Interviewer: The target is a C_GCAxxG_C_C family protein from an unclassified Treponema, possibly just one domain, with this sequence: MEYEPIRARALELFAAGYNCSQATFAALAPSLGMDEATALKTAASFGGGIARSGGVCGALTGALLALGLKRGQCDISPEIKNAMYLRAGALMDAFAKGRPSADCRDLIGCDLSTAEGRAAALSRDVHKTVCRDLVAEAVRLVIEER

The starting design is a 66-residue minibinder: DHRLRMLFRQAEQAVRDGDQDRFIRIVAQIVERIDRLVARGEMTAREADGNYQRIMRLADHFHISY

Predicted structure:
């Protein structure tokens, strides 16, 4: 997977109005065997730190979905589950490094569950000033994941 | 509030003009004005919420709502 074309597509989708999880996952998904339209539907609920709850950043949830396509196995066993969680945990740790947390509320400093918080986010243009860089980083982490 | 009404008219014009950058700059002024009115006791929390929701409805025209 080449970073720059996938990053460019993710940022294009984000600029078009798709949420950060949709943008991240749908840009990566074609290289991982899932069409873009299906990926957009699959990631749709994860924006705003999971439906505006301010939880896990949508760029990270989109990256975790992509990691599932990249490394996931259909078989079940304790070994398969543990190996998958170690990979996901490492990606989550890499994403949070140098940041206050992986949670949307902490990354943008706004409570998206309220109209006041959404207006504050808009007034500071946090999609442009914060979230674009998070989407780009999430894409990079999936591509570079060993 | 006269100033707030003028800012909303300007925000609506930015929507009609398709000028997203100007819209966002005006939204910052609206949020700042609401904060001052609430701090002075000149606007209730319920009224402020109504104004925030109005901002979000306008933002939907640009597909930039959070």
């Amino acid at each position: 997977m080449e970073y720059e074309p996938i990053r460019a597509r993710a940022l294009e989708l984000f600029a078009a109005g798709y949420n950060c999880s949709q943008a991240t996952f749908a840009a990566l998904a074609p290289s991982l065997g899932m069409d873009e339209a299906t990926a957009l539907k699959t990631a749709a609920s994860f924006g705003g730190g999971i439906a505006r709850s301010g939880g896990v950043c949508g760029a990270l949830t989109g990256a975790l979905l992509a990691l599932g396509l990249k490394r996931g196995q259909c078989d079940i066993s304790p070994e398969i589950k543990n190996a998958m969680y170690l990979r996901a945990g490492a990606l989550m740790d890499a994403f949070a490094k140098g940041r206050p947390s992986a949670d949307c509320r902490d990354l943008i400093g706004c409570d998206l569950s309220t109209a006041e918080g959404r207006a504050a986010a808009l007034s500071r243009d946090v999609h442009k000033t914060v979230c674009r860089d998070l989407v780009a980083e999430a894409v990079r982490l999936v591509i570079e994941e060993r | 509030d006269h100033r707030l009404r003028m800012l909303f008219r300007q925000a609506e014009q930015a929507v009609r003009d398709g000028d997203q950058d100007r819209f966002i700059r005006i939204v910052a002024q609206i949020v700042e004005r609401i904060d001052r009115l609430v701090a002075r006791g000149e606007m209730t929390a319920r009224e402020a919420d109504g104004n925030y929701q109005r901002i979000m409805r306008l933002a939907d025209h640009f597909h930039i709502s959070y």

Where do they meet?

Designer: Mainly along the target's helical stretch from Ala115 to Ser123 and the residues just beyond. From the binder's second helix, Ile24, Val27, Ala28 and Val31 line up along Asp125, Leu122, Ser123 and Ala119, while Asp35 lies near Glu116. Its third helix contributes Tyr52 and Met56, and its tail Ile64 and Tyr66. All structures and binding effects here are computed, not measured.

Interviewer: Taking that design as the reference, might p.Tyr52Asn/p.Ile55Val/p.Tyr66Glu be expected to bind more poorly?

Designer: Yes, far more poorly, with no reliable placement on the target. The binder's Tyr52 normally covers the target's Ala115, Glu116 and Ala119, while Tyr66 nestles among Leu112, Arg118, Ala121, Leu122, Val126 and His127. Replacing both rings with smaller polar groups probably costs more than trimming the peripheral Ile55.

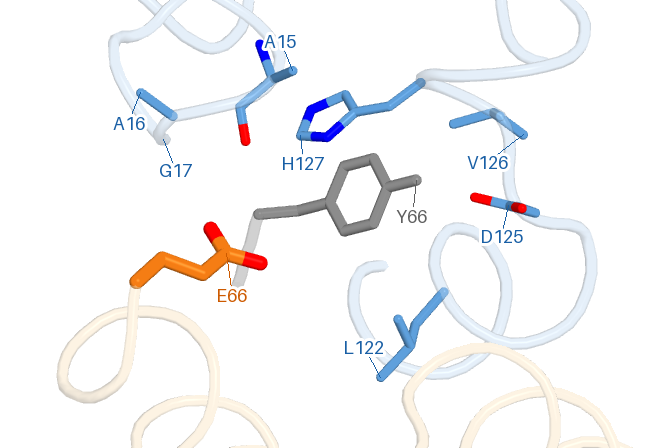
The p.Tyr66Glu swap overlaid on the earlier pose near target Leu122, Val126 and His127, with the old side chain gray, the new orange and target residues blue. The close-ups each come from a single predicted structure, whose polar contacts are dashed; the text counts only contacts that most of the models share.

Interviewer: Does p.Ile24Pro/p.Ala59Met/p.Tyr66His hurt binding?

Designer: Yes, badly in the prediction, and again no convincing pose emerges. Proline may distort the second helix where Ile24 meets the target's Asp125. Methionine adds bulk where Ala59 grazes Leu122, and histidine offers less nonpolar surface than tyrosine. Any could contribute.

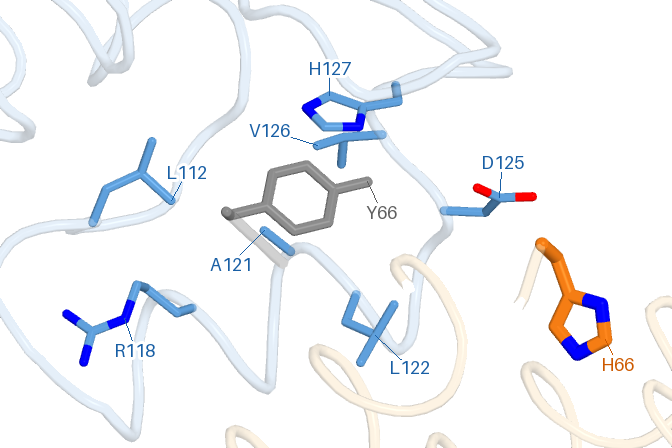
The p.Tyr66His swap overlaid on the earlier pose near target Leu112, Val126 and His127.

Interviewer: Does the binder bind better with p.Ala28Val/p.Ile55Met/p.Ser65Val?

Designer: No, it is predicted to be much worse. Val28 still meets the target's Ser123, Met55 reaches Ala119, and Val65 only brushes two arginines. However, the binder's Ile24 leaves Asp125 and Tyr66 leaves Arg118. Perhaps the branched valine at 28 nudges the helices apart.

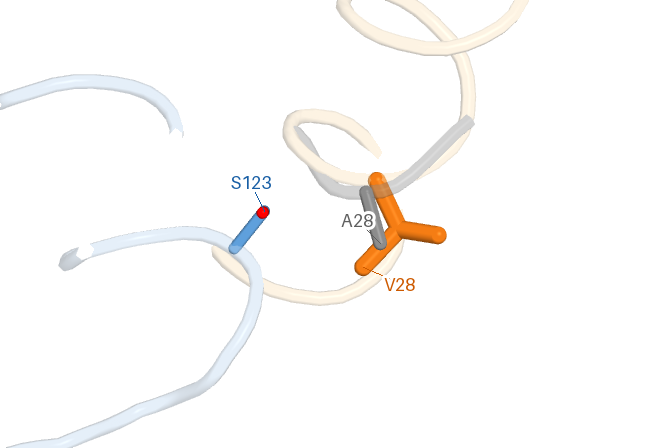
The p.Ala28Val swap beside target Ser123.

Interviewer: After p.Ile24Val/p.Ile55Gln/p.Met56Phe, how well does it bind?

Designer: Probably far less well, and its position becomes uncertain. The binder's flexible Met56 lies across the target's Arg118, Ala119 and Leu122, where a rigid ring may not fit. Shortening Ile24 and making Ile55 polar also remove nonpolar surface.

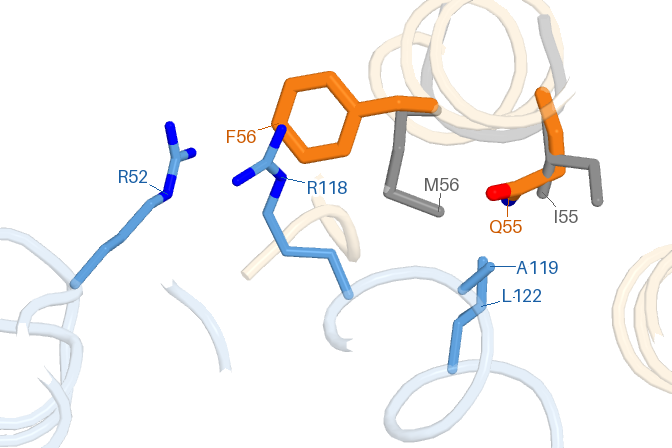
The p.Met56Phe/p.Ile55Gln swaps with target Arg118, Ala119 and Leu122.

Interviewer: Does p.Asp35Tyr/p.Tyr52Phe/p.Gln53Arg favour binding or disfavour it?

Designer: The prediction favours it, and this variant becomes the reference. Asp35 puts a negative charge beside the target's Glu116, whereas Tyr35 rests against that glutamate and hydrogen-bonds to it. Phe52 keeps the old tyrosine's partners, Arg53 settles onto Ala115, and Ile55 closes on Ala119. Relief of charge repulsion is a plausible explanation, though no swap is isolated.

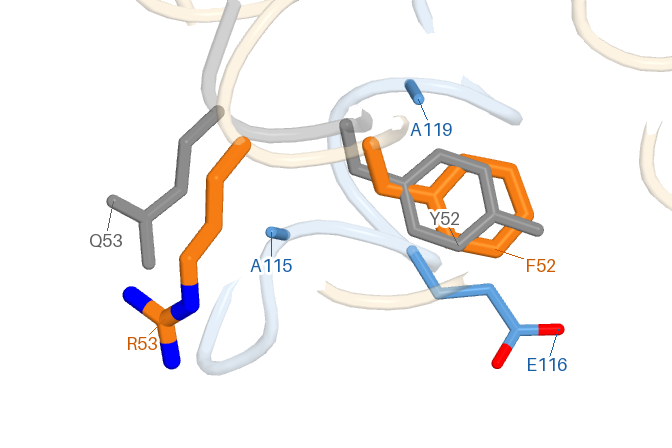
The p.Tyr52Phe/p.Gln53Arg swaps with target Ala115, Glu116 and Ala119.

Interviewer: How does binding shift, if at all, with p.Val27Arg/p.Tyr35Leu/p.Tyr66Ala?

Designer: It is expected to drop sharply, with no dependable pose. Arginine brings a long, charged chain to where Val27 fits against the target's Leu122 and Ser123. Leu35 cannot make the side-chain hydrogen bond to Glu116, and Ala66 lacks the ring that reaches Leu112 and Val126.

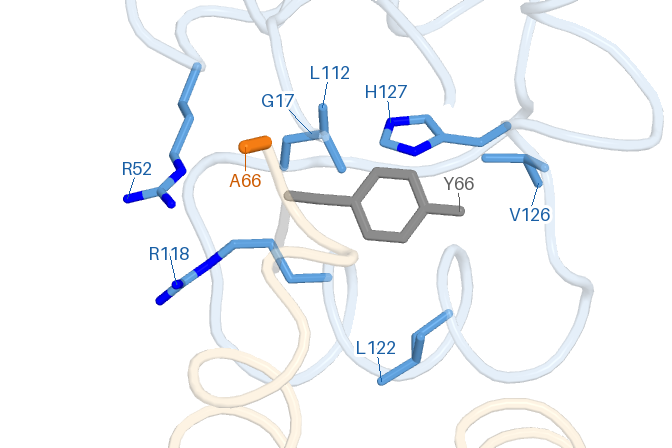
The p.Tyr66Ala swap overlaid on the earlier pose near target Leu112, Val126 and His127.

Interviewer: Might p.Val27Ile/p.Met56Leu/p.His63Asp be expected to bind more poorly?

Designer: No, binding should be similar, so the reference stands. Ile27 keeps the target's Leu122 and Ser123. Leu56 holds Arg118 and trades Ala119 and Leu122 for Ala115, while position 63 still only skims Ala16 and Gly17. Although the binder's Ile24 also loses Leu122, these similar nonpolar replacements seem tolerable.

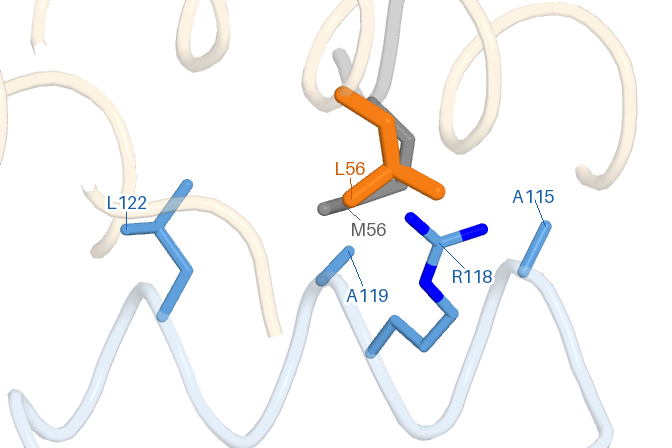
The p.Met56Leu swap with target Ala115, Arg118, Ala119 and Leu122.

Interviewer: Does p.Phe52Trp/p.Met56Arg/p.Tyr66Phe hurt binding?

Designer: Yes, severely by the prediction, which finds no trustworthy arrangement. Tryptophan may be too large for Phe52's place over the target's Ala115 and Ala119. Arg56 would bring positive charge toward the target's Arg118, and Phe66 lacks tyrosine's hydrogen-bonding hydroxyl.

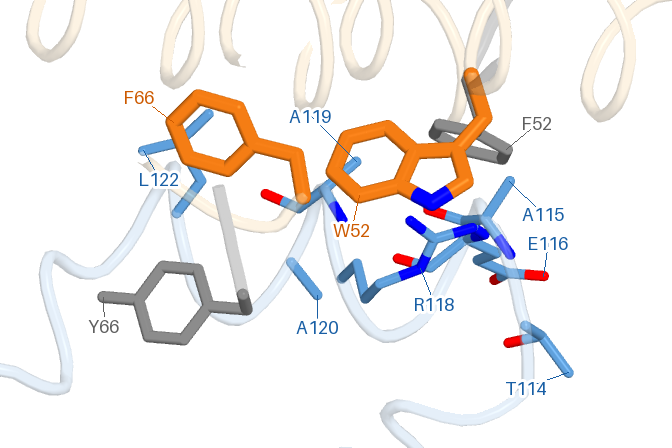
The p.Tyr66Phe/p.Phe52Trp swaps overlaid on the earlier pose near target Ala115, Arg118 and Ala119.

Interviewer: Does it bind better with p.Ile24Leu/p.Tyr35His/p.Ile64Leu?

Designer: No, weaker binding is predicted. Both leucines keep their predecessors' partners. His35 still hydrogen-bonds to the target's Glu116 but no longer lies against it, so the bond alone may be insufficient. Elsewhere, the binder's Ile55 loses Ala119 and Ala59 gains Leu122.

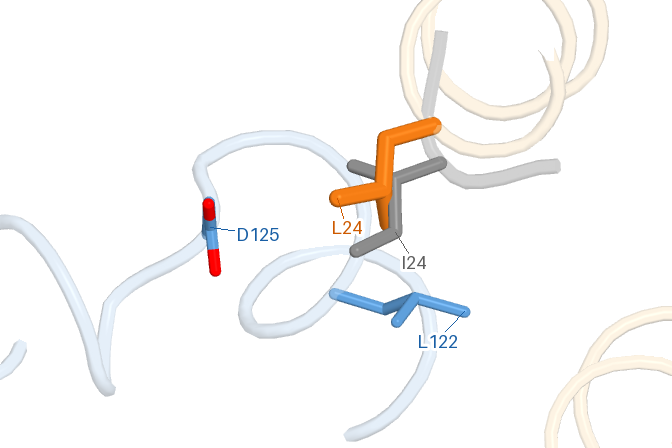
The p.Ile24Leu swap with target Leu122 and Asp125.

Interviewer: After p.Arg53Leu/p.Met56Ile/p.Tyr66His, how well does it bind?

Designer: Probably less well. Leu53 keeps the target's Ala115, and Ile56 makes the same contacts as the tolerated leucine. His66 retains Leu112, Val126 and His127, but loses Arg118, Ala121 and Leu122, along with tyrosine's hydrogen bonds to the backbone of Val126 and His127. That makes position 66 the likeliest cause.

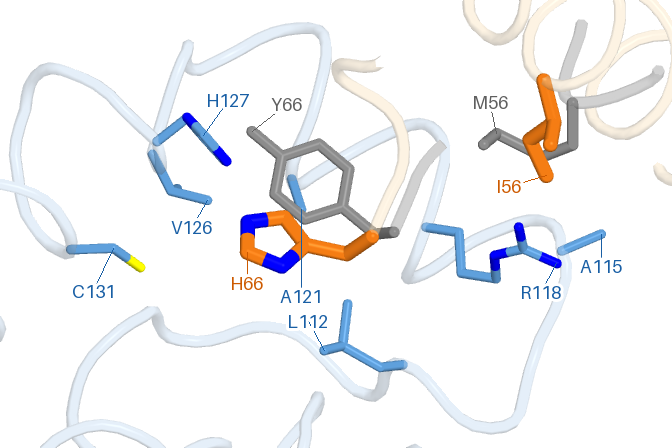
The p.Tyr66His/p.Met56Ile swaps with target Leu112, Arg118, Val126 and His127.

Interviewer: Does p.Ile24Leu/p.Ala28Arg/p.Asp49Pro favour binding or disfavour it?

Designer: It strongly disfavours it, as modelled. Leu24 keeps the target's Leu122 but loses Asp125, and Arg28 hardly reaches Ser123, where alanine sits snugly. Pro49 gives up a faint contact with Ala115 and may strain the third helix. Position 28 again looks short of room.

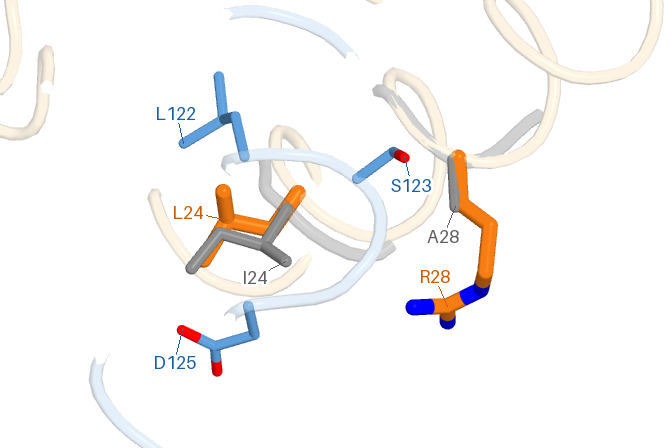
The p.Ile24Leu/p.Ala28Arg swaps with target Leu122, Ser123 and Asp125.

Interviewer: Which way, if any, does p.Ile24Ala/p.Arg53Pro/p.Ile55Leu shift binding?

Designer: Downward, in the prediction. Ala24 seems too short, losing the target's Asp125 and only grazing Leu122. Pro53 still meets Ala115, though proline suits helices poorly, and Leu55 draws back from Ala119. The binder's Met56 gains Ala115, but Asp49 ends up near the like-charged Glu116.

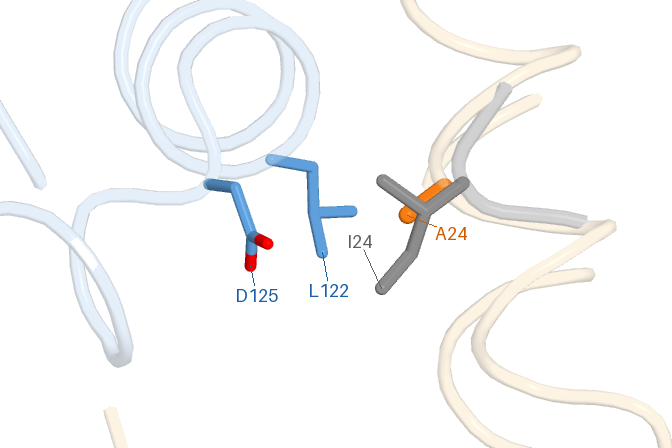
The p.Ile24Ala swap with target Leu122 and Asp125.

Interviewer: Might p.Tyr35His/p.Phe52Leu/p.Arg53Phe be expected to bind more poorly?

Designer: Yes, poorer binding is expected. Leu52 and Phe53 keep the existing partners, while His35 again bonds to the target's Glu116 without lying against it. The binder's Ile24, Val31 and Ile55 lose Leu122, Ser123 and Ala119 respectively. That suggests a looser fit, despite a new backbone hydrogen bond from Tyr66 to Arg118.

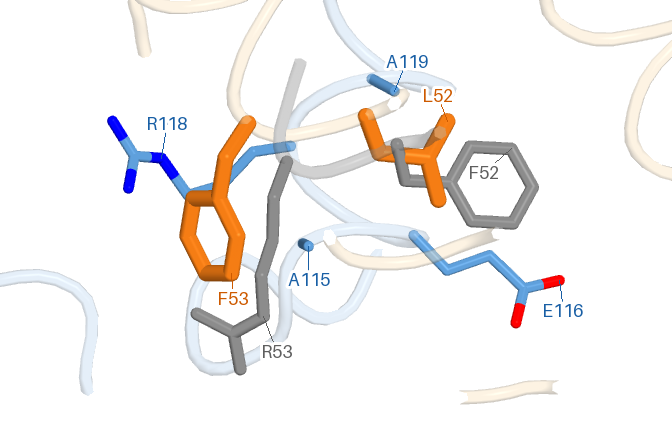
The p.Phe52Leu/p.Arg53Phe swaps with target Ala115, Glu116 and Ala119.

Interviewer: Does p.Asp49Ala/p.Ala59Pro/p.Tyr66Phe hurt binding?

Designer: Yes, it is predicted to hurt. Phe66 stays by the target's Leu112, Ala121 and Val126 and reaches Cys131, but loses Arg118, Leu122 and His127, plus the hydrogen bonds to the Val126 and His127 backbone. Ala49 and Pro59 make no lasting contact, and packing shifts along both helices. The missing hydroxyl may matter, but so may proline inside a helix.

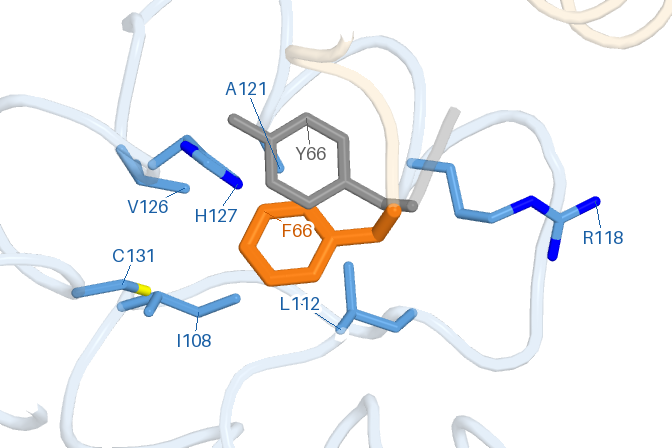
The p.Tyr66Phe swap with target Leu112, Ala121, Val126 and Cys131.

Interviewer: Does it bind better with p.Gln20Arg/p.Ile30Leu/p.His61Asn?

Designer: Yes, better binding is predicted, and this becomes the reference. The binder's Gln20 has no stable partner, whereas Arg20 forms a salt bridge with the target's Asp125. Positions 30 and 61 stay off the interface. The tail also resettles: Ile64 meets His127, and Ser65 touches Asn19 and makes a backbone hydrogen bond to His127. Tyr66 gives up Ala121 and its backbone bond to the target's Arg52, and Ile55 eases off Ala119. The salt bridge probably helps, though the other swaps could act indirectly.

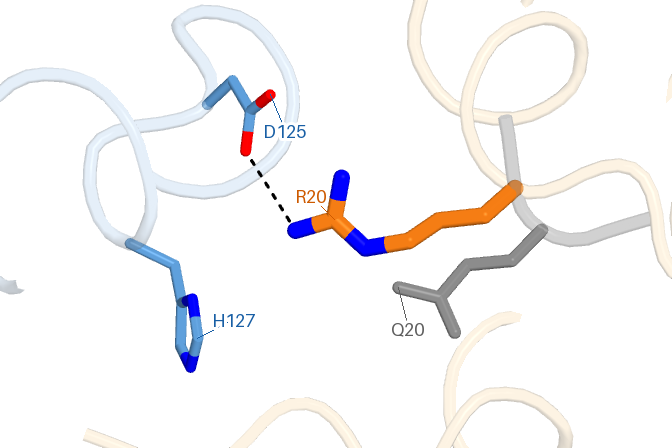
The p.Gln20Arg swap with target Asp125 and His127.

Interviewer: After p.Ile24Trp/p.Ala28Tyr/p.Tyr35Phe, how well does it bind?

Designer: Probably much less well. Trp24 keeps the target's Leu122 and Asp125, but Tyr28 scarcely meets Ser123, and Phe35 rests on Glu116 without a hydrogen bond. The Arg20 salt bridge disappears, and the binder's Arg53 approaches the like-charged Arg118. The added bulk may push the second helix out of place.

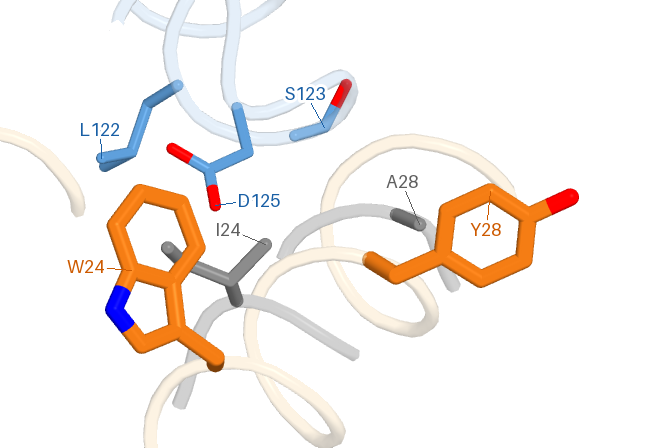
The p.Ile24Trp/p.Ala28Tyr swaps with target Leu122, Ser123 and Asp125.

Interviewer: Does p.Arg20Val/p.Phe52Leu/p.Ile55Thr favour binding or disfavour it?

Designer: It is predicted to disfavour it heavily. Val20 cannot pair with the target's Asp125, Leu52 keeps only Glu116, and Thr55 loses touch altogether. The binder's tail lets go of Asn19 and its new His127 contacts. A salt bridge from the binder's Asp21 to Lys128, and Ser65's move to Phe14, apparently cannot compensate.

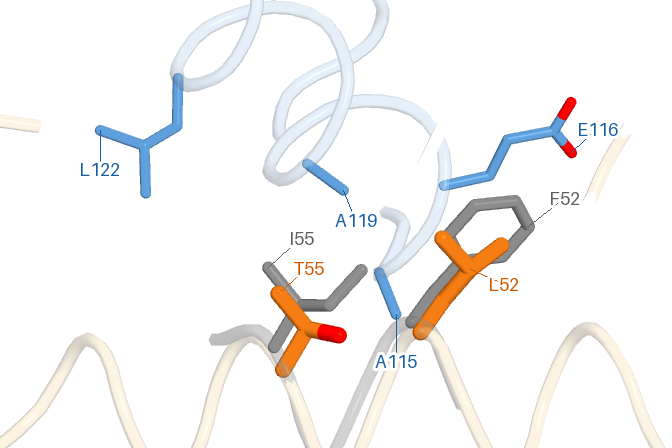
The p.Phe52Leu/p.Ile55Thr swaps with target Ala115, Glu116, Ala119 and Leu122.

Interviewer: How does binding shift, if at all, with p.Ile55Met/p.Met56Ala/p.Ile64Arg?

Designer: Steeply downward, as modelled. Met55 reaches the target's Ala119, but Ala56 loses all of methionine's contacts, and Arg64 only skims His127. The binder's Ile24 and Val31 also slip off Leu122 and Ser123. Tyr66 recovers some earlier partners, but shrinking position 56 probably leaves a gap mid-interface.

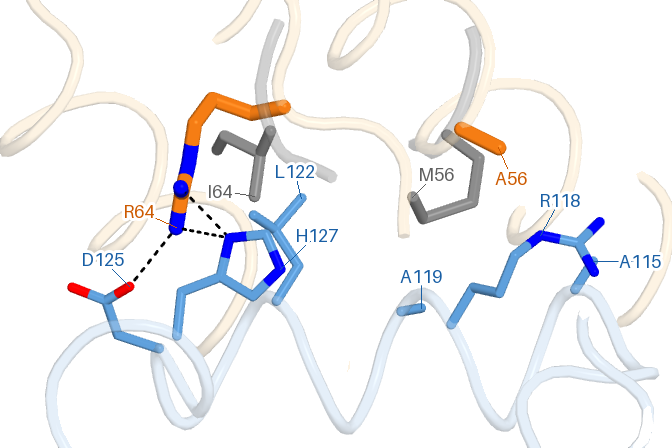
The p.Ile64Arg/p.Met56Ala swaps with target Arg118, Ala119, Leu122 and His127.

Interviewer: Which design comes out best overall?

Designer: The one combining p.Asp35Tyr/p.Tyr52Phe/p.Gln53Arg with p.Gln20Arg/p.Ile30Leu/p.His61Asn. Its interface is confidently modelled, and it is predicted to bind far better than the start: DHRLRMLFRQAEQAVRDGDRDRFIRIVAQLVERIYRLVARGEMTAREADGNFRRIMRLADNFHISY

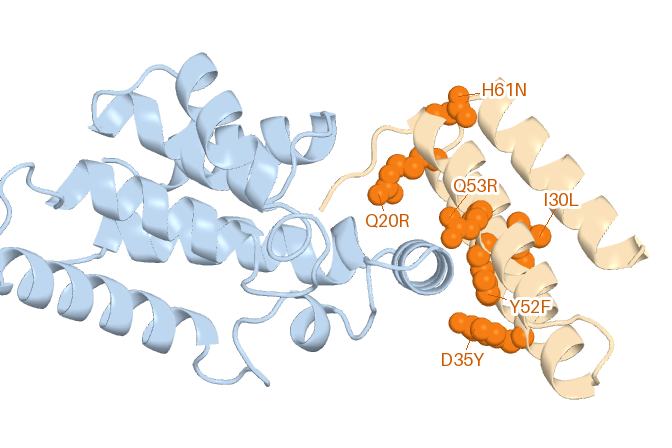
The whole final complex, with the target pale blue, the binder pale orange and side chains that differ from the start as orange spheres.

Interviewer: So what does this target want from a binder?

Designer: The predictions favour a close-fitting nonpolar centre with polar partners at either end. On the binder, that means Ile24, valine or isoleucine at 27, a small Ala28, and Val31 along the target's Ala119, Leu122 and Ser123. Beside them go an aromatic residue at 52, over Ala115 and Ala119, and methionine or leucine at 56, against Arg118.

At the ends, they favour Arg20 pairing with the target's Asp125, and Tyr35 both touching and hydrogen-bonding to Glu116. In the tail, Ile64 and Ser65 meet His127, while Tyr66 lies against Leu112, Val126 and His127 and bonds backbone to backbone with the target's Cys20 and Gly48.

Since swaps always come in groups, each preference is an inference. The predictions argue against replacing Tyr66, enlarging Ala28, shrinking position 24, putting alanine or a ring at 56, placing prolines in the helices, and bringing like charges near the target's Glu116 or Arg118.